Interviewer: Let's open with the two sequences. The target is a DUF4369 domain-containing protein from unclassified Chryseobacterium: MKKILLSSMLIVSCLAFGQKIKLKDDKVYVDDKECLSYKSKVSVRNSFFTLDGKPVFYIDVIIVDSKLGVDGSYEKVSFADSEEISTTRNEYSRKAIILQLIEMGVIENCKFNPDRIKDYVKRYNQNFEKSIVRHSY
The binder is a 93-residue minibinder, and this is its starting version: NEEKKAKKLFKKFKKELKKLLKEVKKNLPILQSDSKEAIKFRKKFQVLVVEYKEVMNSSDDDNPPTVKQVKILMKLLKEATKAMEKVKKKAAQ

Designer: The starting model lays the binder's helix 2 across the target, with help from helix 1. Binder Leu28, Phe41 and Phe45 pack on target Leu68, an exposed greasy residue in a loop. Beside it, binder Arg42 pairs with target Asp65, and binder Asp34 with target Lys67. Further along helix 2, Val50 packs on target Val44 and Val61, Glu51 hydrogen-bonds to target Ser43, and Glu54 forms a salt bridge with target Arg94. Both the structures and the rankings here are computed, not measured in a laboratory.

Interviewer: The first mutant combines F41V in helix 2 with L76H in helix 3. What happens?

Designer: It ranks far worse in the predictions, so the starting design remains the working design. Phe41 packs on target Leu68, while Leu76 only grazes target Val42. The mutant has no reliably placed model, so its new contacts can't be read. Perhaps the smaller valine covers Leu68 less well, but the two replacements can't be separated.

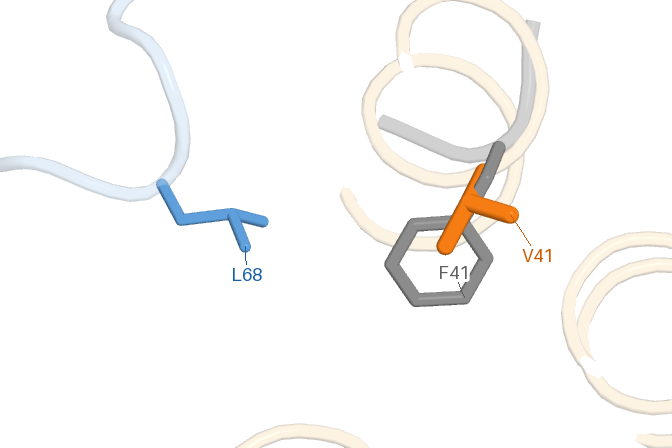
F41V laid onto the earlier pose near target Leu68, with the old side chain gray, the new one orange and the target blue. Only one of the repeated predictions is pictured each time, with dashes for its possible hydrogen bonds; the text follows the consensus of the predictions, so the two can differ.

Interviewer: Next, V47E in helix 2 with N63L in the loop after it?

Designer: Computed binding goes down sharply, and the mutant is dropped. Val47 lightly touches target Val42, Val44 and Ile63, and Asn63 lightly touches target Lys22. Again the model is too uncertain to show what replaces those contacts. A charged glutamate facing three greasy side chains is a plausible problem.

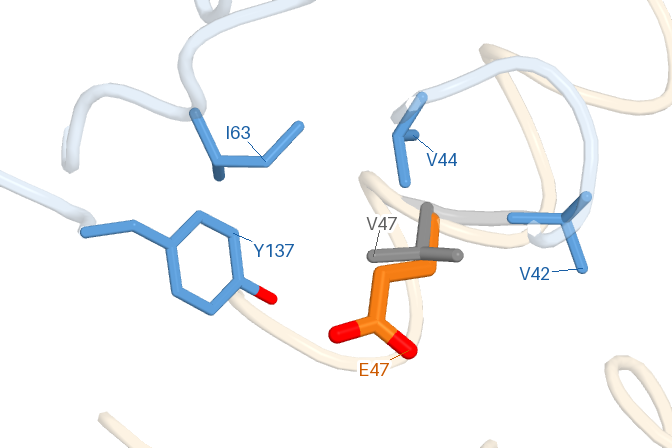
V47E laid onto the earlier pose, with target Val42, Val44, Ile63 and Tyr137.

Interviewer: And R42E with K53H, both in helix 2?

Designer: This one is predicted to bind far worse, so the working design stands. Arg42 pairs with target Asp65 and also packs on Lys67 and Leu68; Lys53 hydrogen-bonds to the backbone of target Asn90. No trustworthy pose emerges for the mutant. Glu42 would bring negative charge towards Asp65, which probably hurts, though the share due to His53 is unknown.

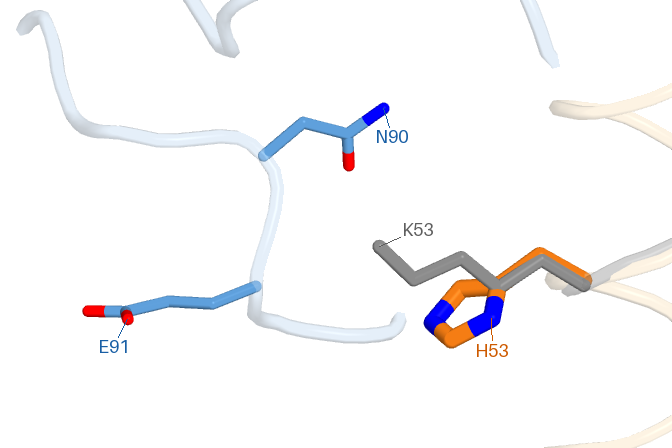
K53H laid onto the earlier pose, with target Asn90 and Glu91.

Interviewer: Then D34I, in the loop before helix 2, together with E54T?

Designer: It is computed to be strongly unfavorable and isn't kept. Both replacements remove a negative charge that has a positive partner: Asp34 pairs with target Lys67, and Glu54 with target Arg94. Neither isoleucine nor threonine can form a salt bridge, which may explain the drop, but the mutant's pose is too unsure to confirm it.

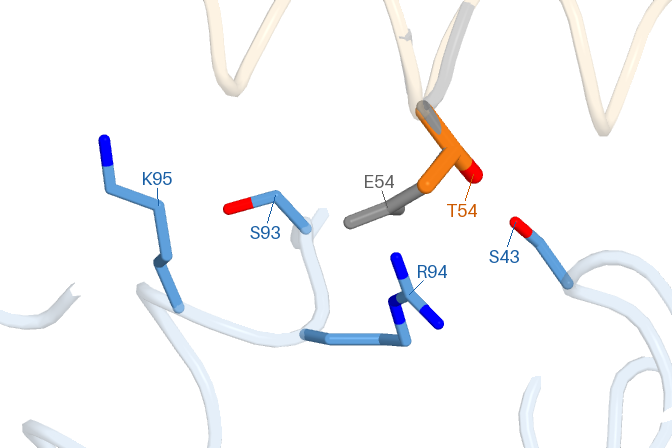
E54T laid onto the earlier pose, with target Ser43, Ser93, Arg94 and Lys95.

Interviewer: What about F41K with E54M?

Designer: The mutant ranks worse in the predictions, and the working design is unchanged. Lys41 has no steady target contact, whereas Phe41 packed on target Leu68. Met54 packs on target Ser43 and Val61 but gives up Arg94. The whole pose shifts: Leu31 now reaches Leu68, yet Val50 loses Val44 and Val61. Lysine's charge likely suits greasy Leu68 poorly; the pair doesn't reveal what Met54 does alone.

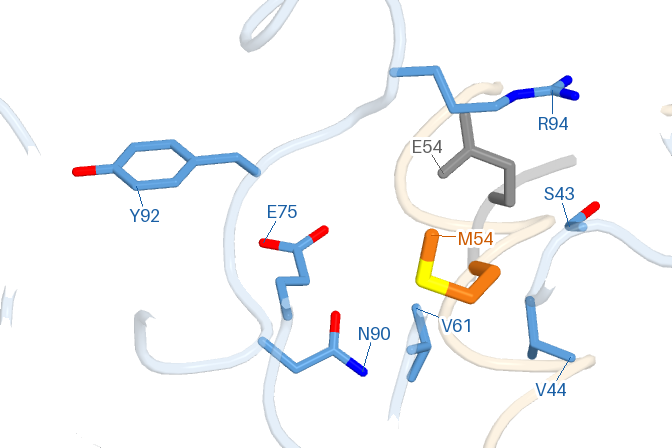
E54M, with target Ser43, Val44, Val61, Glu75, Asn90, Tyr92 and Arg94.

Interviewer: L28F in helix 1 with I39L at the start of helix 2?

Designer: Computed binding is about level, so neither replacement is carried forward. Phe28 packs on target Leu68 just as Leu28 did, and Leu39 stays at the edge, lightly touching target Asp65 and Tyr137. One greasy side chain has replaced another at each position, which fits the flat result.

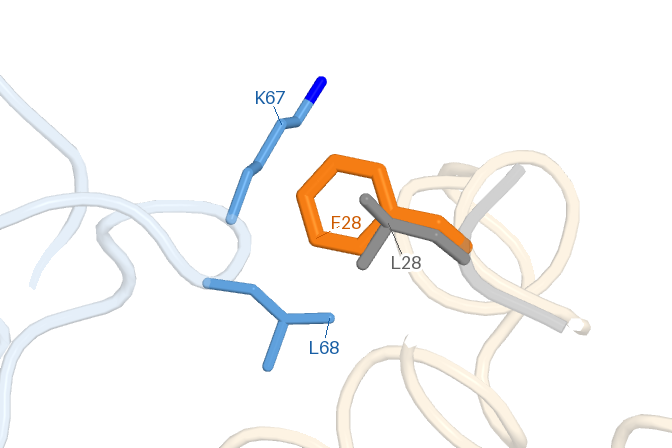
L28F, with target Lys67 and Leu68.

Interviewer: Now E54M again, this time with S58E one helical turn further along?

Designer: This mutant ranks better in the predictions and becomes the working design, carrying both replacements. Glu54 had held target Arg94 through a salt bridge, while Ser58 merely brushed Lys95. Now Glu58 forms the salt bridge with Arg94, and its backbone hydrogen-bonds to Lys95. Met54 packs on target Ser43, Tyr92 and Arg94, and Val50 and Lys53 gain packing on Tyr92. The likely benefit is that the negative charge is kept, one turn along, while position 54 becomes greasy. The gain belongs to the pair.

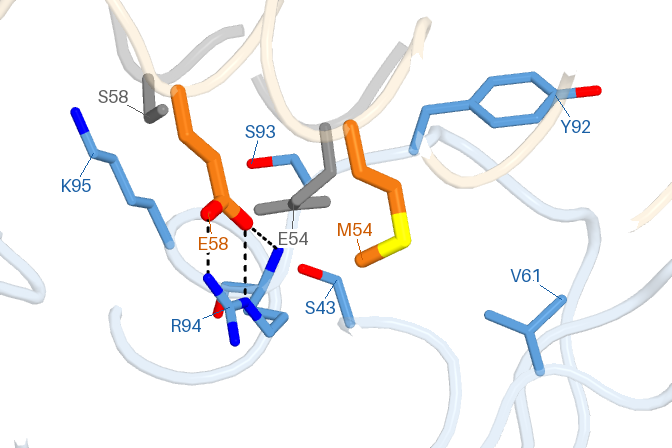
E54M and S58E, with target Ser43, Val61, Tyr92, Ser93, Arg94 and Lys95.

Interviewer: On that new background, E51L with L76F?

Designer: It is predicted to bind worse, so both are dropped. Glu51 hydrogen-bonds to target Ser43, at both side chain and backbone, and Leu51 keeps only the packing on Val42. Phe76 packs on Val42 as Leu76 did. Elsewhere, Val50 loses Val44 and Lys68 loses its salt bridge with target Asp26. Leucine's inability to hydrogen-bond through its side chain is a reasonable suspect.

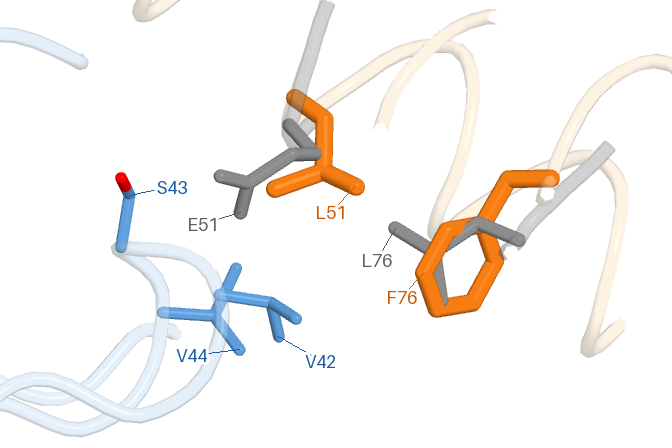
E51L and L76F, with target Val42, Ser43 and Val44.

Interviewer: I39E with K43R, both early in helix 2?

Designer: The ranking barely moves, and the working design stays. Ile39 only skims target Tyr137, and Glu39 only skims Asp65. Lys43 packs on Tyr137, whereas Arg43 just touches Ile63. Arg42 gains packing on Asp65, while Met54 loses Arg94. These look like small trades at the rim, consistent with little net change.

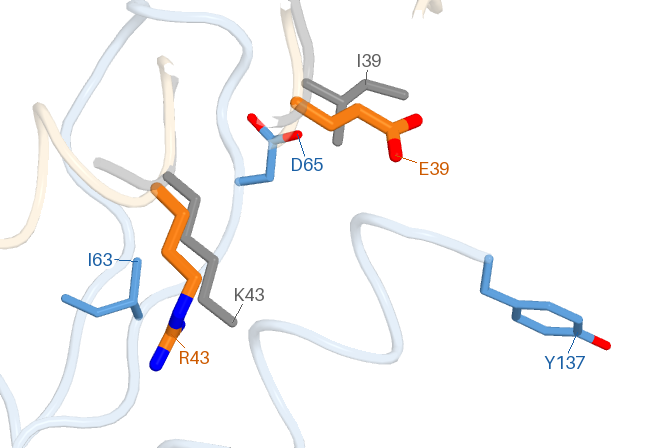
K43R and I39E, with target Ile63, Asp65 and Tyr137.

Interviewer: L28F returns, paired with R42M. How does that mutant do?

Designer: Computed binding falls steeply, and it is rejected. Met42 packs on target Ser66 but loses the salt bridge with Asp65 and the packing on Lys67 and Leu68. Phe28, Phe41 and Phe45 all lose Leu68 too. Methionine has no charge to offer Asp65, a likely part of the trouble. Phe28 looked harmless beside I39L, but here its effect can't be separated.

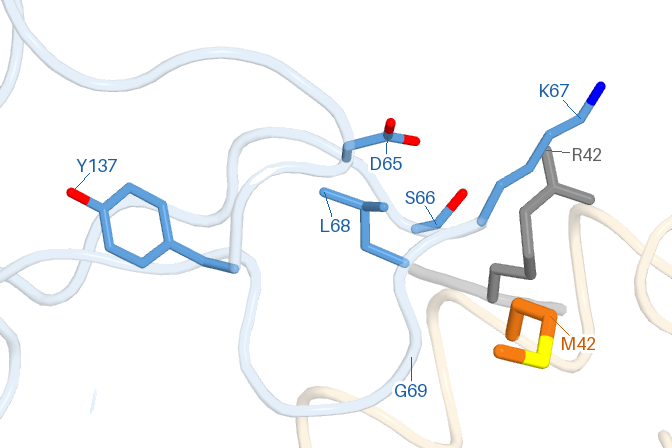
R42M, with target Asp65, Ser66, Lys67, Leu68, Gly69 and Tyr137.

Interviewer: I39V with E51F?

Designer: The predictions rank it worse, so nothing changes. Phe51 still packs on target Val42 and Ser43, but Glu51's hydrogen bonds to Ser43 are gone. Val39 gains packing on Tyr137, while Val50 loses Val44 and Val47 loses Ile63. As with leucine, a greasy side chain at 51 can't replace the hydrogen bonding, which may be the cost.

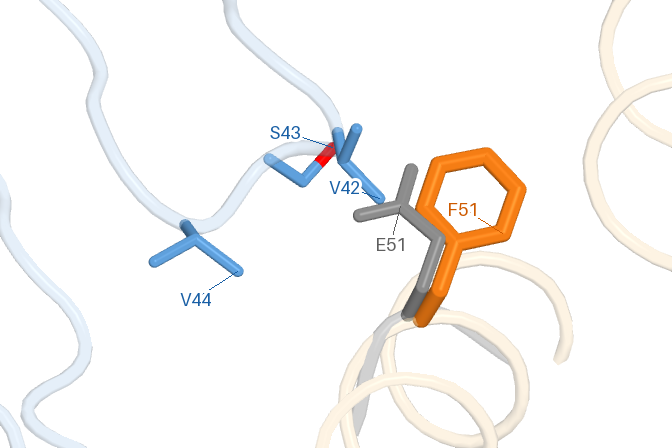
E51F, with target Val42, Ser43 and Val44.

Interviewer: L31I in helix 1, with K43R once more?

Designer: Computed binding stays about the same, and the working design is retained. Ile31 packs on target Leu68, which Leu31 barely reached, but Leu28 and Phe41 lose their packing there. Arg43 again swaps Tyr137 for a light touch on Ile63. The contacts on Leu68 seem to be redistributed rather than improved.

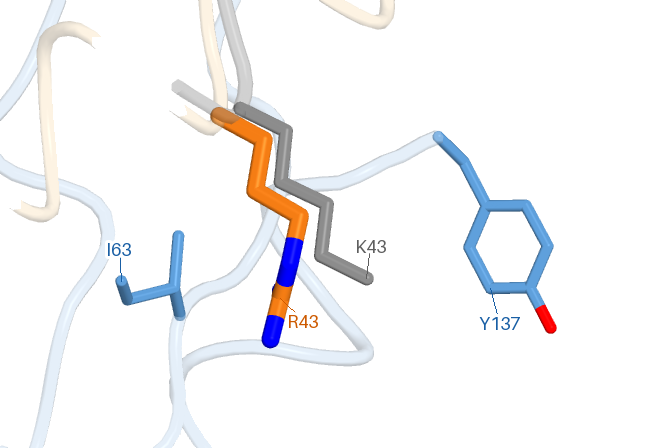
K43R, with target Ile63 and Tyr137.

Interviewer: V50L with E58R, then?

Designer: This mutant ranks far worse by prediction and is discarded. Val50 packs on target Val44, Val61 and Tyr92, and Glu58 pairs with target Arg94. No dependable pose shows what follows. Arg58 would set positive charge against Arg94, a probable penalty; whether leucine at 50 also hurts is unresolved.

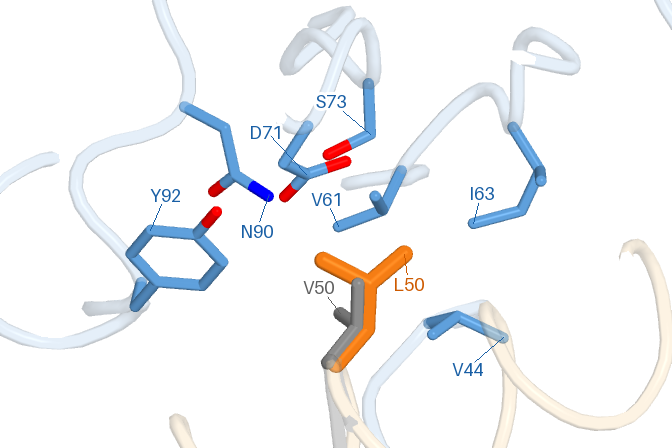
V50L laid onto the earlier pose, with target Val44, Val61, Ile63, Asp71, Ser73, Asn90 and Tyr92.

Interviewer: E58R appears again, now with I72M in helix 3?

Designer: It is computed to be highly unfavorable, and the working design holds. This time the model does show Arg58 close to target Arg94, like charge near like charge, where Glu58 had a salt bridge. Val50 also loses Val44 and Tyr92. Ile72 had only light contact with target Lys41 and Val42, and Met72 has none that is steady. Charge repulsion is the simplest inference.

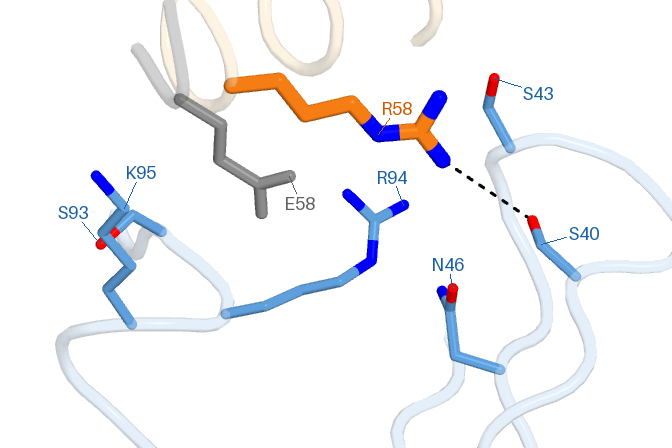
E58R, with target Ser40, Ser43, Asn46, Ser93, Arg94 and Lys95.

Interviewer: I39A with F41Y? Tyrosine is at least still aromatic.

Designer: The mutant is predicted to bind worse and goes no further. Tyr41 makes no steady contact with the target, and Leu28 and Arg42 also lose their packing on Leu68. Gln32 loses its hydrogen bond to the backbone of Lys67. Ala39 barely meets target Ser66. Tyrosine's added polarity may suit greasy Leu68 less well than phenylalanine.

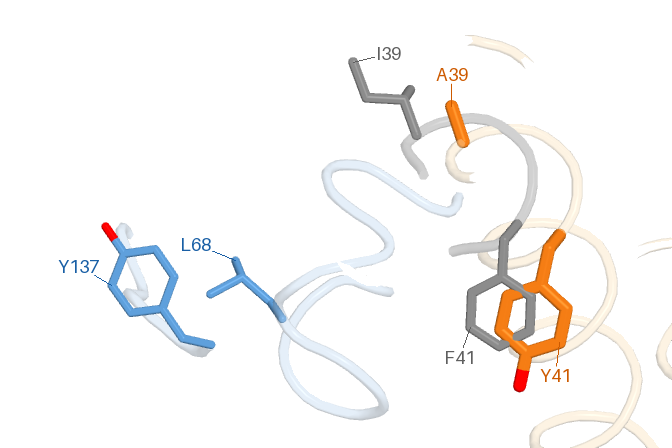
F41Y and I39A, with target Leu68 and Tyr137.

Interviewer: R42Y with K68H, the latter in helix 3?

Designer: Computed binding goes down, so both are set aside. Tyr42 packs on target Ser66 and Lys67 but loses Leu68 and the salt bridge with Asp65. His68 makes no steady contact, where Lys68 had paired with target Asp26. Two charge pairings vanish together, a likely cost that can't be divided between them.

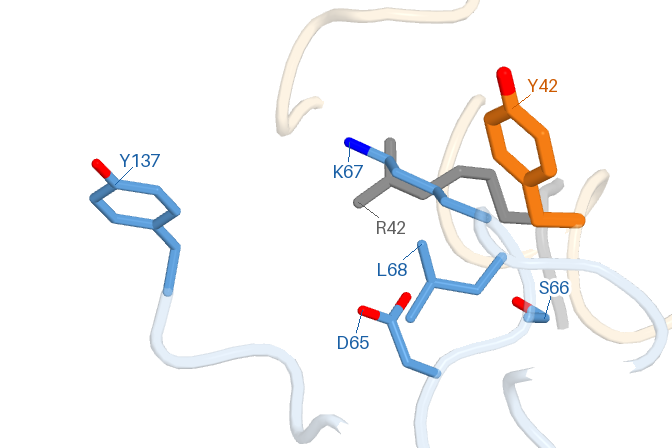
R42Y, with target Asp65, Ser66, Lys67, Leu68 and Tyr137.

Interviewer: And Q46K with V50I, both in helix 2?

Designer: It ranks better in the predictions, and both replacements enter the working design. Lys46 still packs on target Ile63 and gains a salt bridge with Asp71, giving up Gln46's hydrogen bond to the backbone of Val64. Ile50 packs on Val44, Val61 and Tyr92, just as Val50 did. The new charge pairing is the clearest change, though the pair was never split.

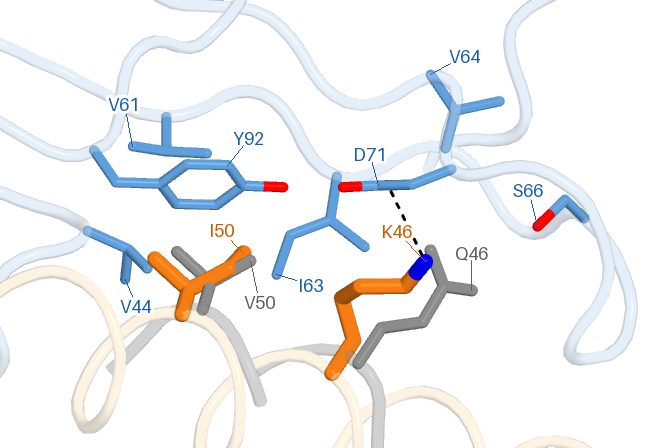
V50I and Q46K, with target Val44, Val61, Ile63, Val64, Ser66, Asp71 and Tyr92.

Interviewer: So which design comes out on top overall?

Designer: This last one, with Q46K, V50I, E54M and S58E. It is predicted to bind far better than the starting design, and its modelled interface is confident: NEEKKAKKLFKKFKKELKKLLKEVKKNLPILQSDSKEAIKFRKKFKVLVIEYKMVMNESDDDNPPTVKQVKILMKLLKEATKAMEKVKKKAAQ

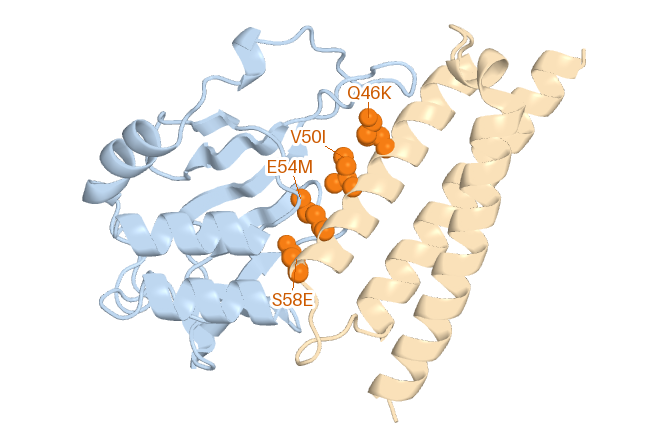
The whole complex, target pale blue and binder pale orange, with side chains that differ from the starting design as orange spheres.

Interviewer: What does this target want from a binder?

Designer: The predictions favor a greasy patch framed by matched charges. Around target Leu68, they favor phenylalanine at binder position 41; valine, lysine and tyrosine all came in mutants that ranked worse, though never alone. Leucine serves at 28, and phenylalanine there gave mixed results.

Arginine suits position 42, facing Asp65: glutamate, methionine and tyrosine all accompany losses. Lysine at 46 can pair with Asp71. Near Arg94, the favored arrangement is methionine at 54 with glutamate at 58, while arginine at 58 is best avoided. Methionine at 54 without that glutamate came only beside F41K, so its own value is open.

Keep glutamate at 51 for Ser43, since leucine and phenylalanine there both accompany worse rankings. At 50, facing Val44, Val61 and Tyr92, valine and isoleucine both fit; leucine is doubtful, having been tried only beside E58R. Positions 39 and 43 look tolerant, with little to gain. Whether any of these designs truly binds is still unknown.